A binder for this site on cytochrome c552 from Sphaerotilaceae has to cover a largely nonpolar patch, made mostly of loops, while accommodating the backbone polar groups exposed within it. The starting point is a helical minibinder of 67 residues. All structures are computed, and every verdict on binding is a prediction about the interface, not a measurement.

Target sequence: MDGTAAYASRCVACHQASGAGLPGVFPPLAGSEWVVGKETTLIALVLHGASGPLTVKGGTYNGVMPAFGAQLQDAELAAVLTHIRSQWGNAAAPVTADAVAAVRKDTAARTEPYKGDVELAPLK

Starting binder: SEVDYDFLLEIARRMKDPEQLRAIIDHLEDRLDEVIREGESEDLVRELREAIREVKRLYRERRRRAQ

In silico complex, binder last:
Amino acid sequence: MDGTAAYASRCVACHQASGAGLPGVFPPLAGSEWVVGKETTLIALVLHGASGPLTVKGGTYNGVMPAFGAQLQDAELAAVLTHIRSQWGNAAAPVTADAVAAVRKDTAARTEPYKGDVELAPLK
Amino acid sequence: SEVDYDFLLEIARRMKDPEQLRAIIDHLEDRLDEVIREGESEDLVRELREAIREVKRLYRERRRRAQ
């Protein structure tokens, strides 16, 4: 599975090819504490989405990240997350399809996006 | 690569702050200029133009509701 192509097709519209996002609108992935931090939290965030205020690199982003769980198979999500964790100076470990599958199973009861810092900060 | 703007448009439709919509418009217009300059596909040019038109419509609507 090609994480570069999946990122270009699924993520670039909002987060840009540079991973810089769009100030005040879409958070950066480059240097993001959410991207390079706890793997299971990142997987859950992308599977289920987020809405509401989220702090990223000292800025506040109050918007919606769509849930990708229904659109991306485990291998495709693993490839895209491995890509963002290795680009723009990010140097975090690859994400495996098995890790994605485990988080999908562990969070299967969730039907709502994460409520920004309120729900995501405790999961750091 | 083929960038898909459908998610961006779904997000824009949920935005209430017209300044966020303005930022998206400015970004998409810059991207369209780049796509035309680089000679990328006519499908991408058309998709960008339609996305810009829709976000501009949303921006104007949100500005009116803010008045």
């Amino acid at each position: 599975m090609d994480g570069t192509a999946a990122y270009a097709s699924r993520c670039v519209a909002c987060h840009q090819a540079s991973g810089a996002g769009l100030p005040g609108v879409f958070p950066p992935l480059a240097g993001s504490e959410w991207v390079v931090g706890k793997e299971t939290t990142l997987i859950a965030l992308v599977l289920h989405g987020a809405s509401g205020p989220l702090t990223v690199k000292g800025g506040t982003y109050n918007g919606v990240m769509p849930a990708f769980g229904a659109q991306l198979q485990d291998a495709e999500l693993a490839a895209v997350l491995t890509h963002i964790r290795s680009q723009w100076g990010n140097a975090a470990a690859p994400v495996t399809a098995d890790a994605v599958a485990a988080v999908r199973k562990d969070t299967a009861a969730r039907t709502e996006p994460y409520k920004g810092d309120v729900e995501l900060a405790p999961l750091k | 690569s083929e960038v898909d703007y459908d998610f961006l448009l779904e997000i824009a439709r949920r935005m209430k702050d017209p300044e966020q919509l303005r930022a998206i418009i400015d970004h998409l217009e810059d991207r369209l200029d780049e796509v035309i300059r680089e000679g990328e596909s006519e499908d991408l040019v058309r998709e960008l133009r339609e996305a810009i038109r829709e976000v501009k419509r949303l921006y104007r609507e949100r500005r009116r509701r803010a008045q």

The first variant is F7->L, in the binder's first helix, where the ring lies against target F68 and Q71. The calculation favors it, and it becomes the best design so far. Leucine keeps target F68 and trades Q71 for P66, so it may sit better on the nonpolar part of this loop.

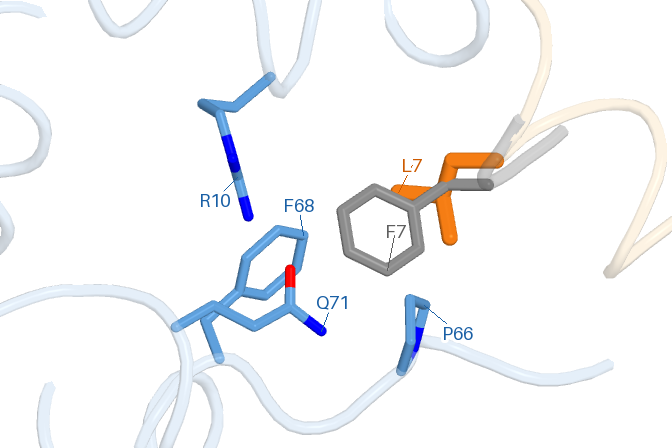
F7->L beside target P66, F68 and Q71, with the old side chain gray, the new one orange and target residues blue. Here and below, any dashes link polar atoms that lie close in one sampled model; the discussion ignores those that don't recur across predictions.

Next come L8->F, Q20->E and A23->L. Binder L8 touches target A13 and C14; in the second helix, Q20 meets target V25 and hydrogen-bonds to the G24 backbone, while A23 grazes L22 and V25. Predicted affinity is much lower, and the swaps are dropped. The new ring reaches target F26, but binder I11 loses that contact, and E20 lacks the hydrogen bond. Crowding or the missing bond could be responsible.

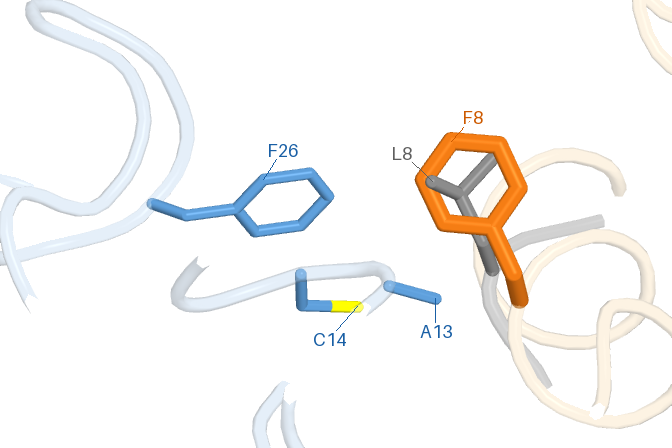
L8->F with target A13, C14 and F26.

L7->P and I11->S replace first-helix residues that contact target P66 and F68, and F26 and P66, respectively. This variant is expected to be a much stronger binder and is carried forward. Proline retains target F68, while serine touches F26 and V64 and hydrogen-bonds to the V64 backbone. Elsewhere, binder D4 forms a backbone-to-backbone hydrogen bond with target S9, binder E10 reaches target P66, and binder M15 reaches target V25. The smaller residues may let the helix settle closer, though neither can be credited alone.

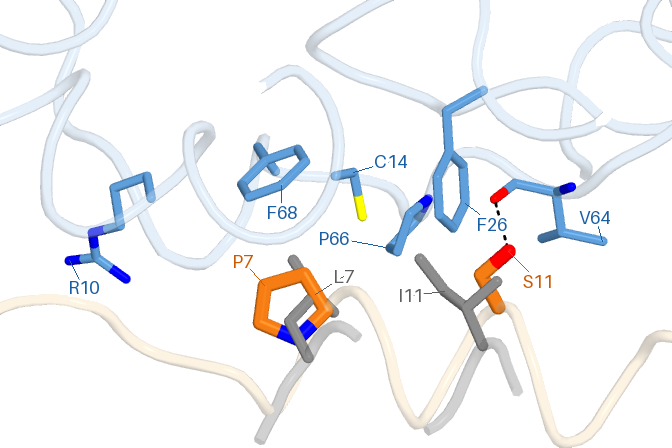
I11->S and L7->P with target F26, V64, P66 and F68.

S11->Y, paired with R14->D, replaces that hydrogen-bonding serine and a first-helix arginine resting on target V64. The calculation strongly disfavors the pair, which is discarded. Tyrosine bonds to the target V25 backbone instead, and binder M15 loses target V25 and F26. The ring may displace the methionine, although the charge reversal at position 14 could also matter.

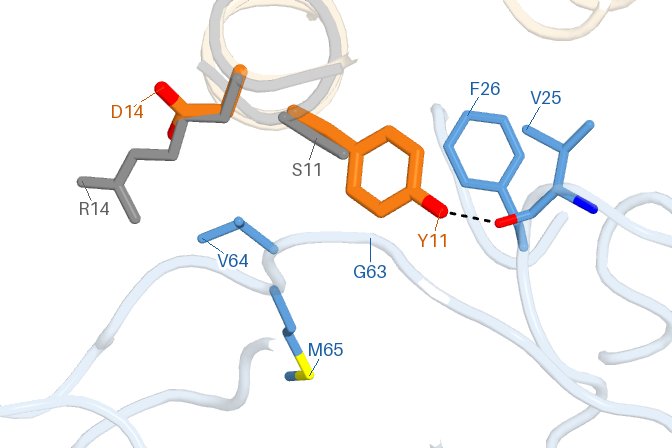
S11->Y and R14->D with target V25, F26, G63 and V64.

In the binder's N-terminal loop, V3->F changes a residue nestled against target V12 and A13. A weaker binder is expected, so valine stays. Phenylalanine finds no lasting contact, suggesting that the ring does not suit this spot on the target helix.

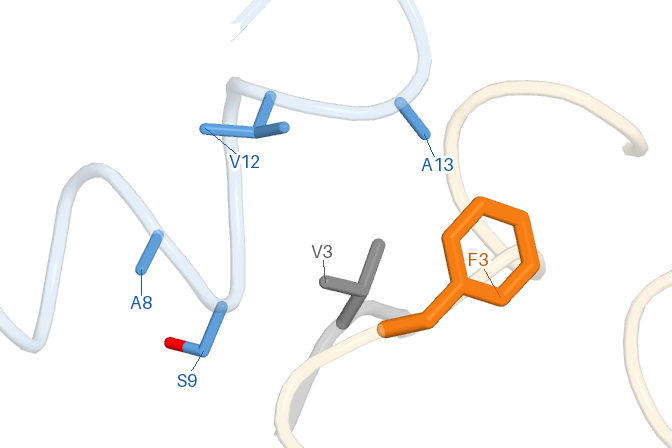
V3->F with target S9, V12 and A13.

Another variant combines E2->H, P7->I and S11->I. Binder E2 only brushes target S9, P7 touches F68, and S11 bonds to the V64 backbone. Predicted affinity falls, and none is kept. I7 adds a contact with target R10, but I11 cannot make the serine's bond, and the contacts gained by binder D4, E10 and M15 disappear. This fits the idea that small residues at 7 and 11 allow closer seating.

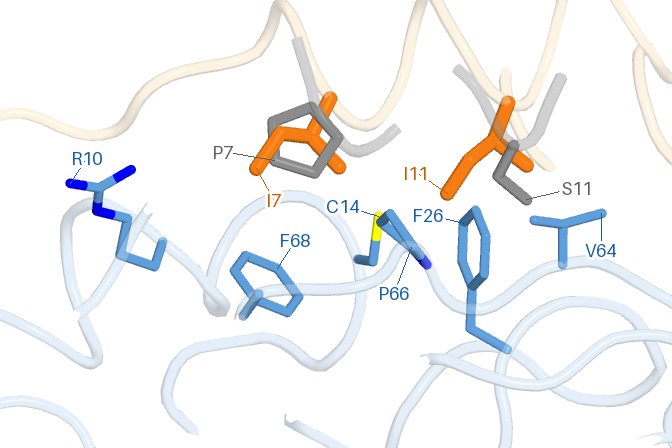
S11->I and P7->I with target R10, F26, V64, P66 and F68.

E2->M and S11->Q revisit the residues by target S9 and V64, together with I24->M, where a second-helix isoleucine covers target V25 and F26. The result is expected to bind far more weakly and is set aside. Glutamine preserves the V64 hydrogen bond, yet M24 loses target V25, and binder P7, L8 and E10 lose target F68, C14 and P66, respectively. The bond alone appears insufficient, perhaps because a longer side chain props the helix away.

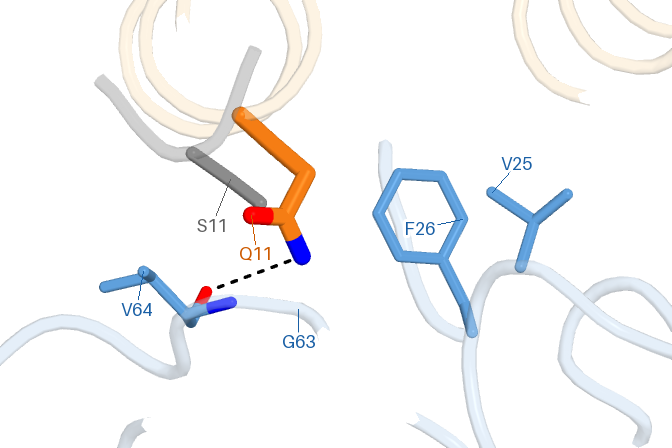
S11->Q with target V25, F26 and V64.

D4->A, L8->V and H27->M are tried together. Binder D4 bonds through its backbone to target S9, and L8 contacts A13, C14 and F26; H27, in the second helix, touches L22 and hydrogen-bonds to Q16. The calculation disfavors this set, leaving the best design so far unchanged. Alanine keeps the backbone bond, and methionine gives up the Q16 bond while reaching target F26. Valine falls short of F26 and binder V3 loses target A13, so thinner packing is one possible cause.

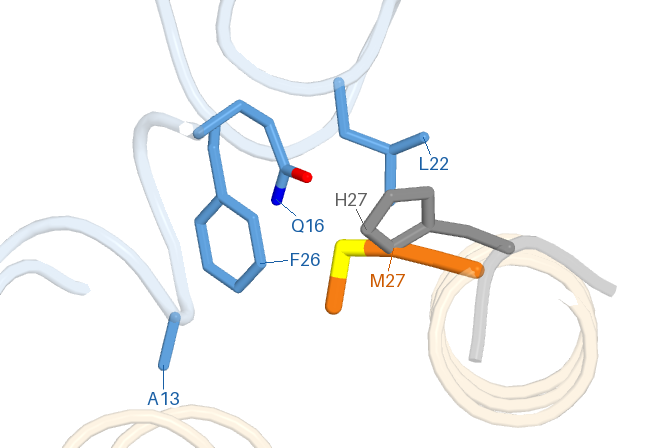
H27->M with target Q16, L22 and F26.

E2->N alters the loop residue that skims target S9. Predicted affinity is essentially unchanged, and glutamate is retained. Asparagine only grazes target A8 and S9, as befits a peripheral position.

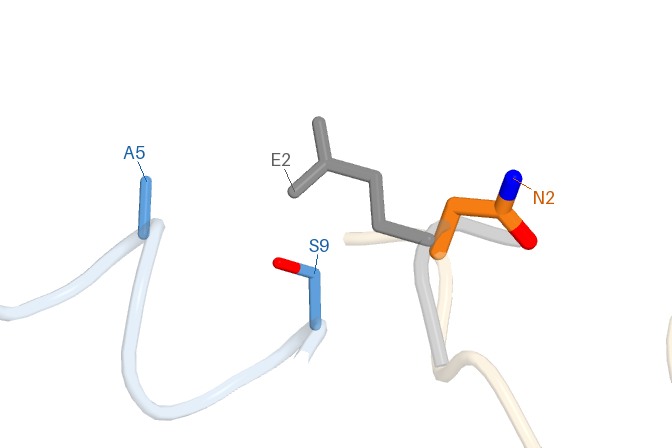
E2->N with target A5 and S9.

V3->Y, Y5->F and R14->I change binder residues touching target V12 and A13, A13, and V64, respectively. This combination is heavily disfavored by the calculation and goes no further. F5 and I14 keep their partners, but Y3 has no steady contact, and binder L8 loses target F26. The ring at position 3 probably contributes, as with phenylalanine, but may not explain the whole drop.

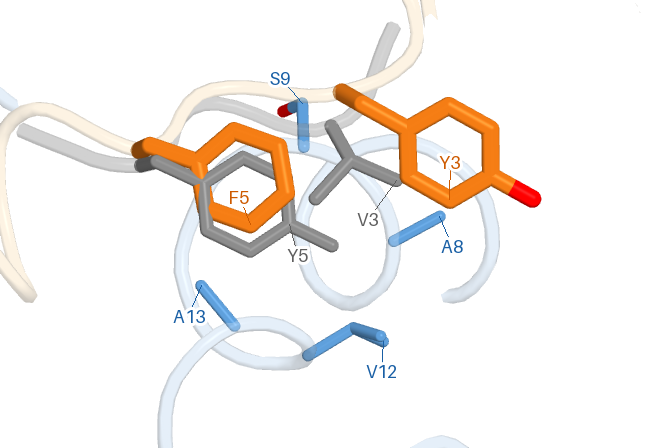
V3->Y and Y5->F with target V12 and A13.

E10->D and S11->R act on first-helix neighbors, one lying on target P66 and the other bonded to the V64 backbone. Predicted affinity drops sharply, and both are rejected. Aspartate loses its hold on the target. Arginine keeps the hydrogen bond and spreads across target C14, F26, V64, M65 and P66, but binder P7 loses target F68 and binder M15 loses target V25. Burying a large, charged group here is plausibly costly.

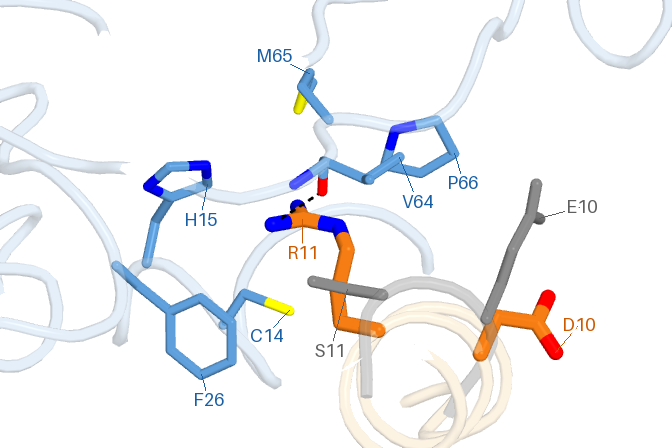
S11->R and E10->D with target C14, F26, V64, M65 and P66.

R14->Y replaces the arginine lying over target V64. The calculation shows no real preference, so arginine remains. Tyrosine covers the same valine, while binder S11 loses its packing against it. The positive charge seems dispensable.

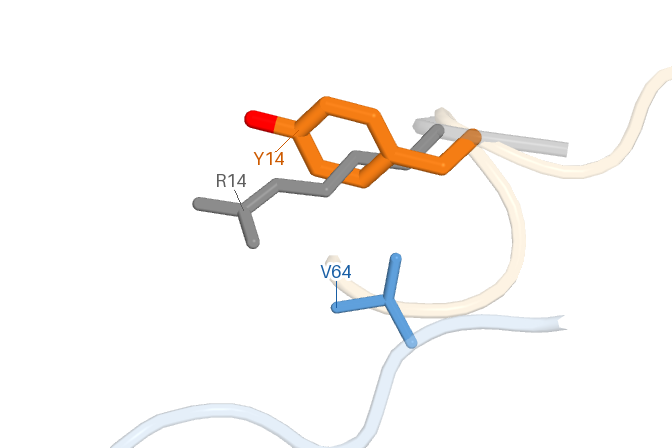
R14->Y with target V64.

V3->R, Y5->F and L8->I alter three binder residues around target A13, with V3 also touching V12 and L8 also touching C14 and F26. The variant is expected to be a weaker binder and is not adopted. F5 and I8 preserve their contacts, whereas arginine makes none that persists, so position 3 is again a likely contributor.

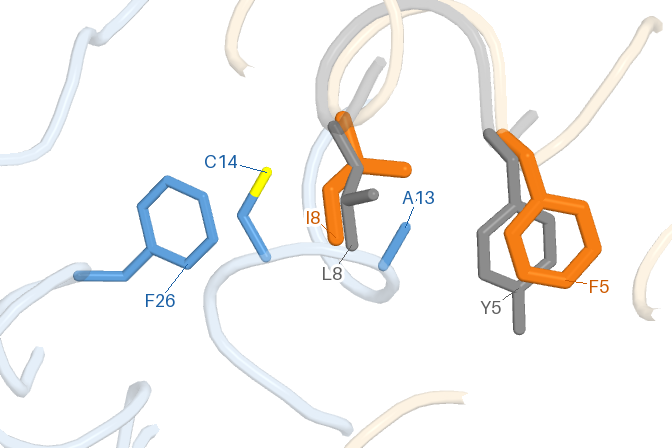
L8->I and Y5->F with target A13, C14 and F26.

Y5->Q exchanges the first-helix ring resting on target A13 for an amide. Predicted affinity is lower, and tyrosine is kept. Glutamine scarcely reaches the alanine, which suggests that its methyl group is better covered by a broad ring.

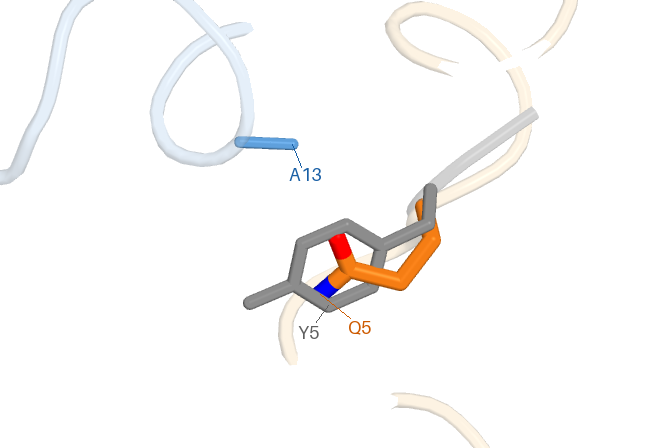
Y5->Q with target A13.

E10->F, I24->V and H27->M span both helices. Binder E10 touches target P66, I24 covers V25 and F26, and H27 meets L22 and bonds to Q16. The calculation favors this variant, making it the best design so far. Phenylalanine lies across target V64 and P66, while binder S11 keeps its hydrogen bond but no longer packs against V64. Valine retains only target F26, and methionine contacts Q16 and L22 without a hydrogen bond. Better nonpolar cover at position 10 is a plausible reason, but it is not isolated, and H27->M also appeared in a disfavored variant.

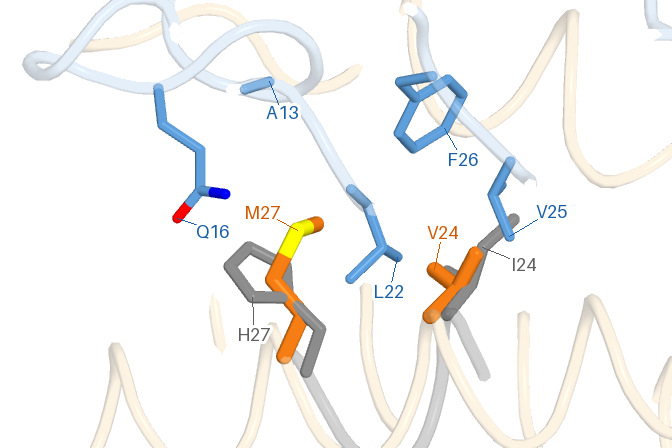
H27->M and I24->V with target Q16, L22, V25 and F26.

V3->I and Q20->K change the residue on target V12 and A13 and the one that touches V25 and bonds to the G24 backbone. Predicted affinity stays about level, and neither swap is taken up. Isoleucine keeps valine's contacts, while lysine stays on target V25 and bonds to the N62 backbone instead. Each may be an adequate substitute, unless opposing effects cancel.

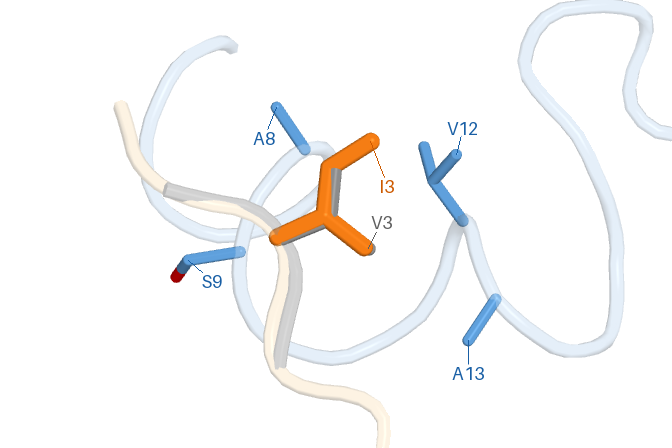
V3->I with target V12 and A13.

The best design overall has P7, F10, S11, V24 and M27 in place of the starting residues. It is expected to be a much stronger binder than the start, and its interface is predicted with confidence.

Final binder: SEVDYDPLLFSARRMKDPEQLRAVIDMLEDRLDEVIREGESEDLVRELREAIREVKRLYRERRRRAQ

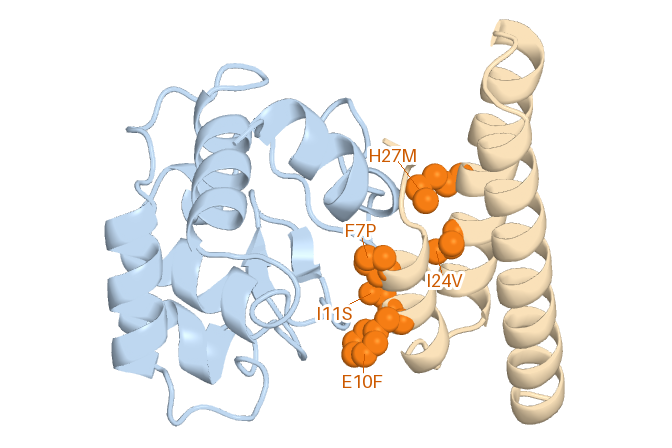
The final complex, with the target pale blue, the binder pale orange and side chains that differ from the start shown as orange spheres.

For this target, the predictions favor close nonpolar packing secured by hydrogen bonds to its backbone. Target V12, A13 and C14 are best served by a branched aliphatic residue at binder position 3, a ring at 5 and leucine at 8. The target's V64 to F68 stretch suits proline at 7, phenylalanine at 10 and a small hydrogen-bond donor at 11, although these gains all came in combinations. Nonpolar residues at binder 15, 24 and 27 cover target L22, V25 and F26, with a donor at 20 reaching the nearby backbone. Binder positions 2 and 14 tolerate some change. The predictions argue against rings or arginine at 3, glutamine at 5, and anything bulky at 11, where every larger replacement for serine belongs to a disfavored variant, even when it keeps the hydrogen bond.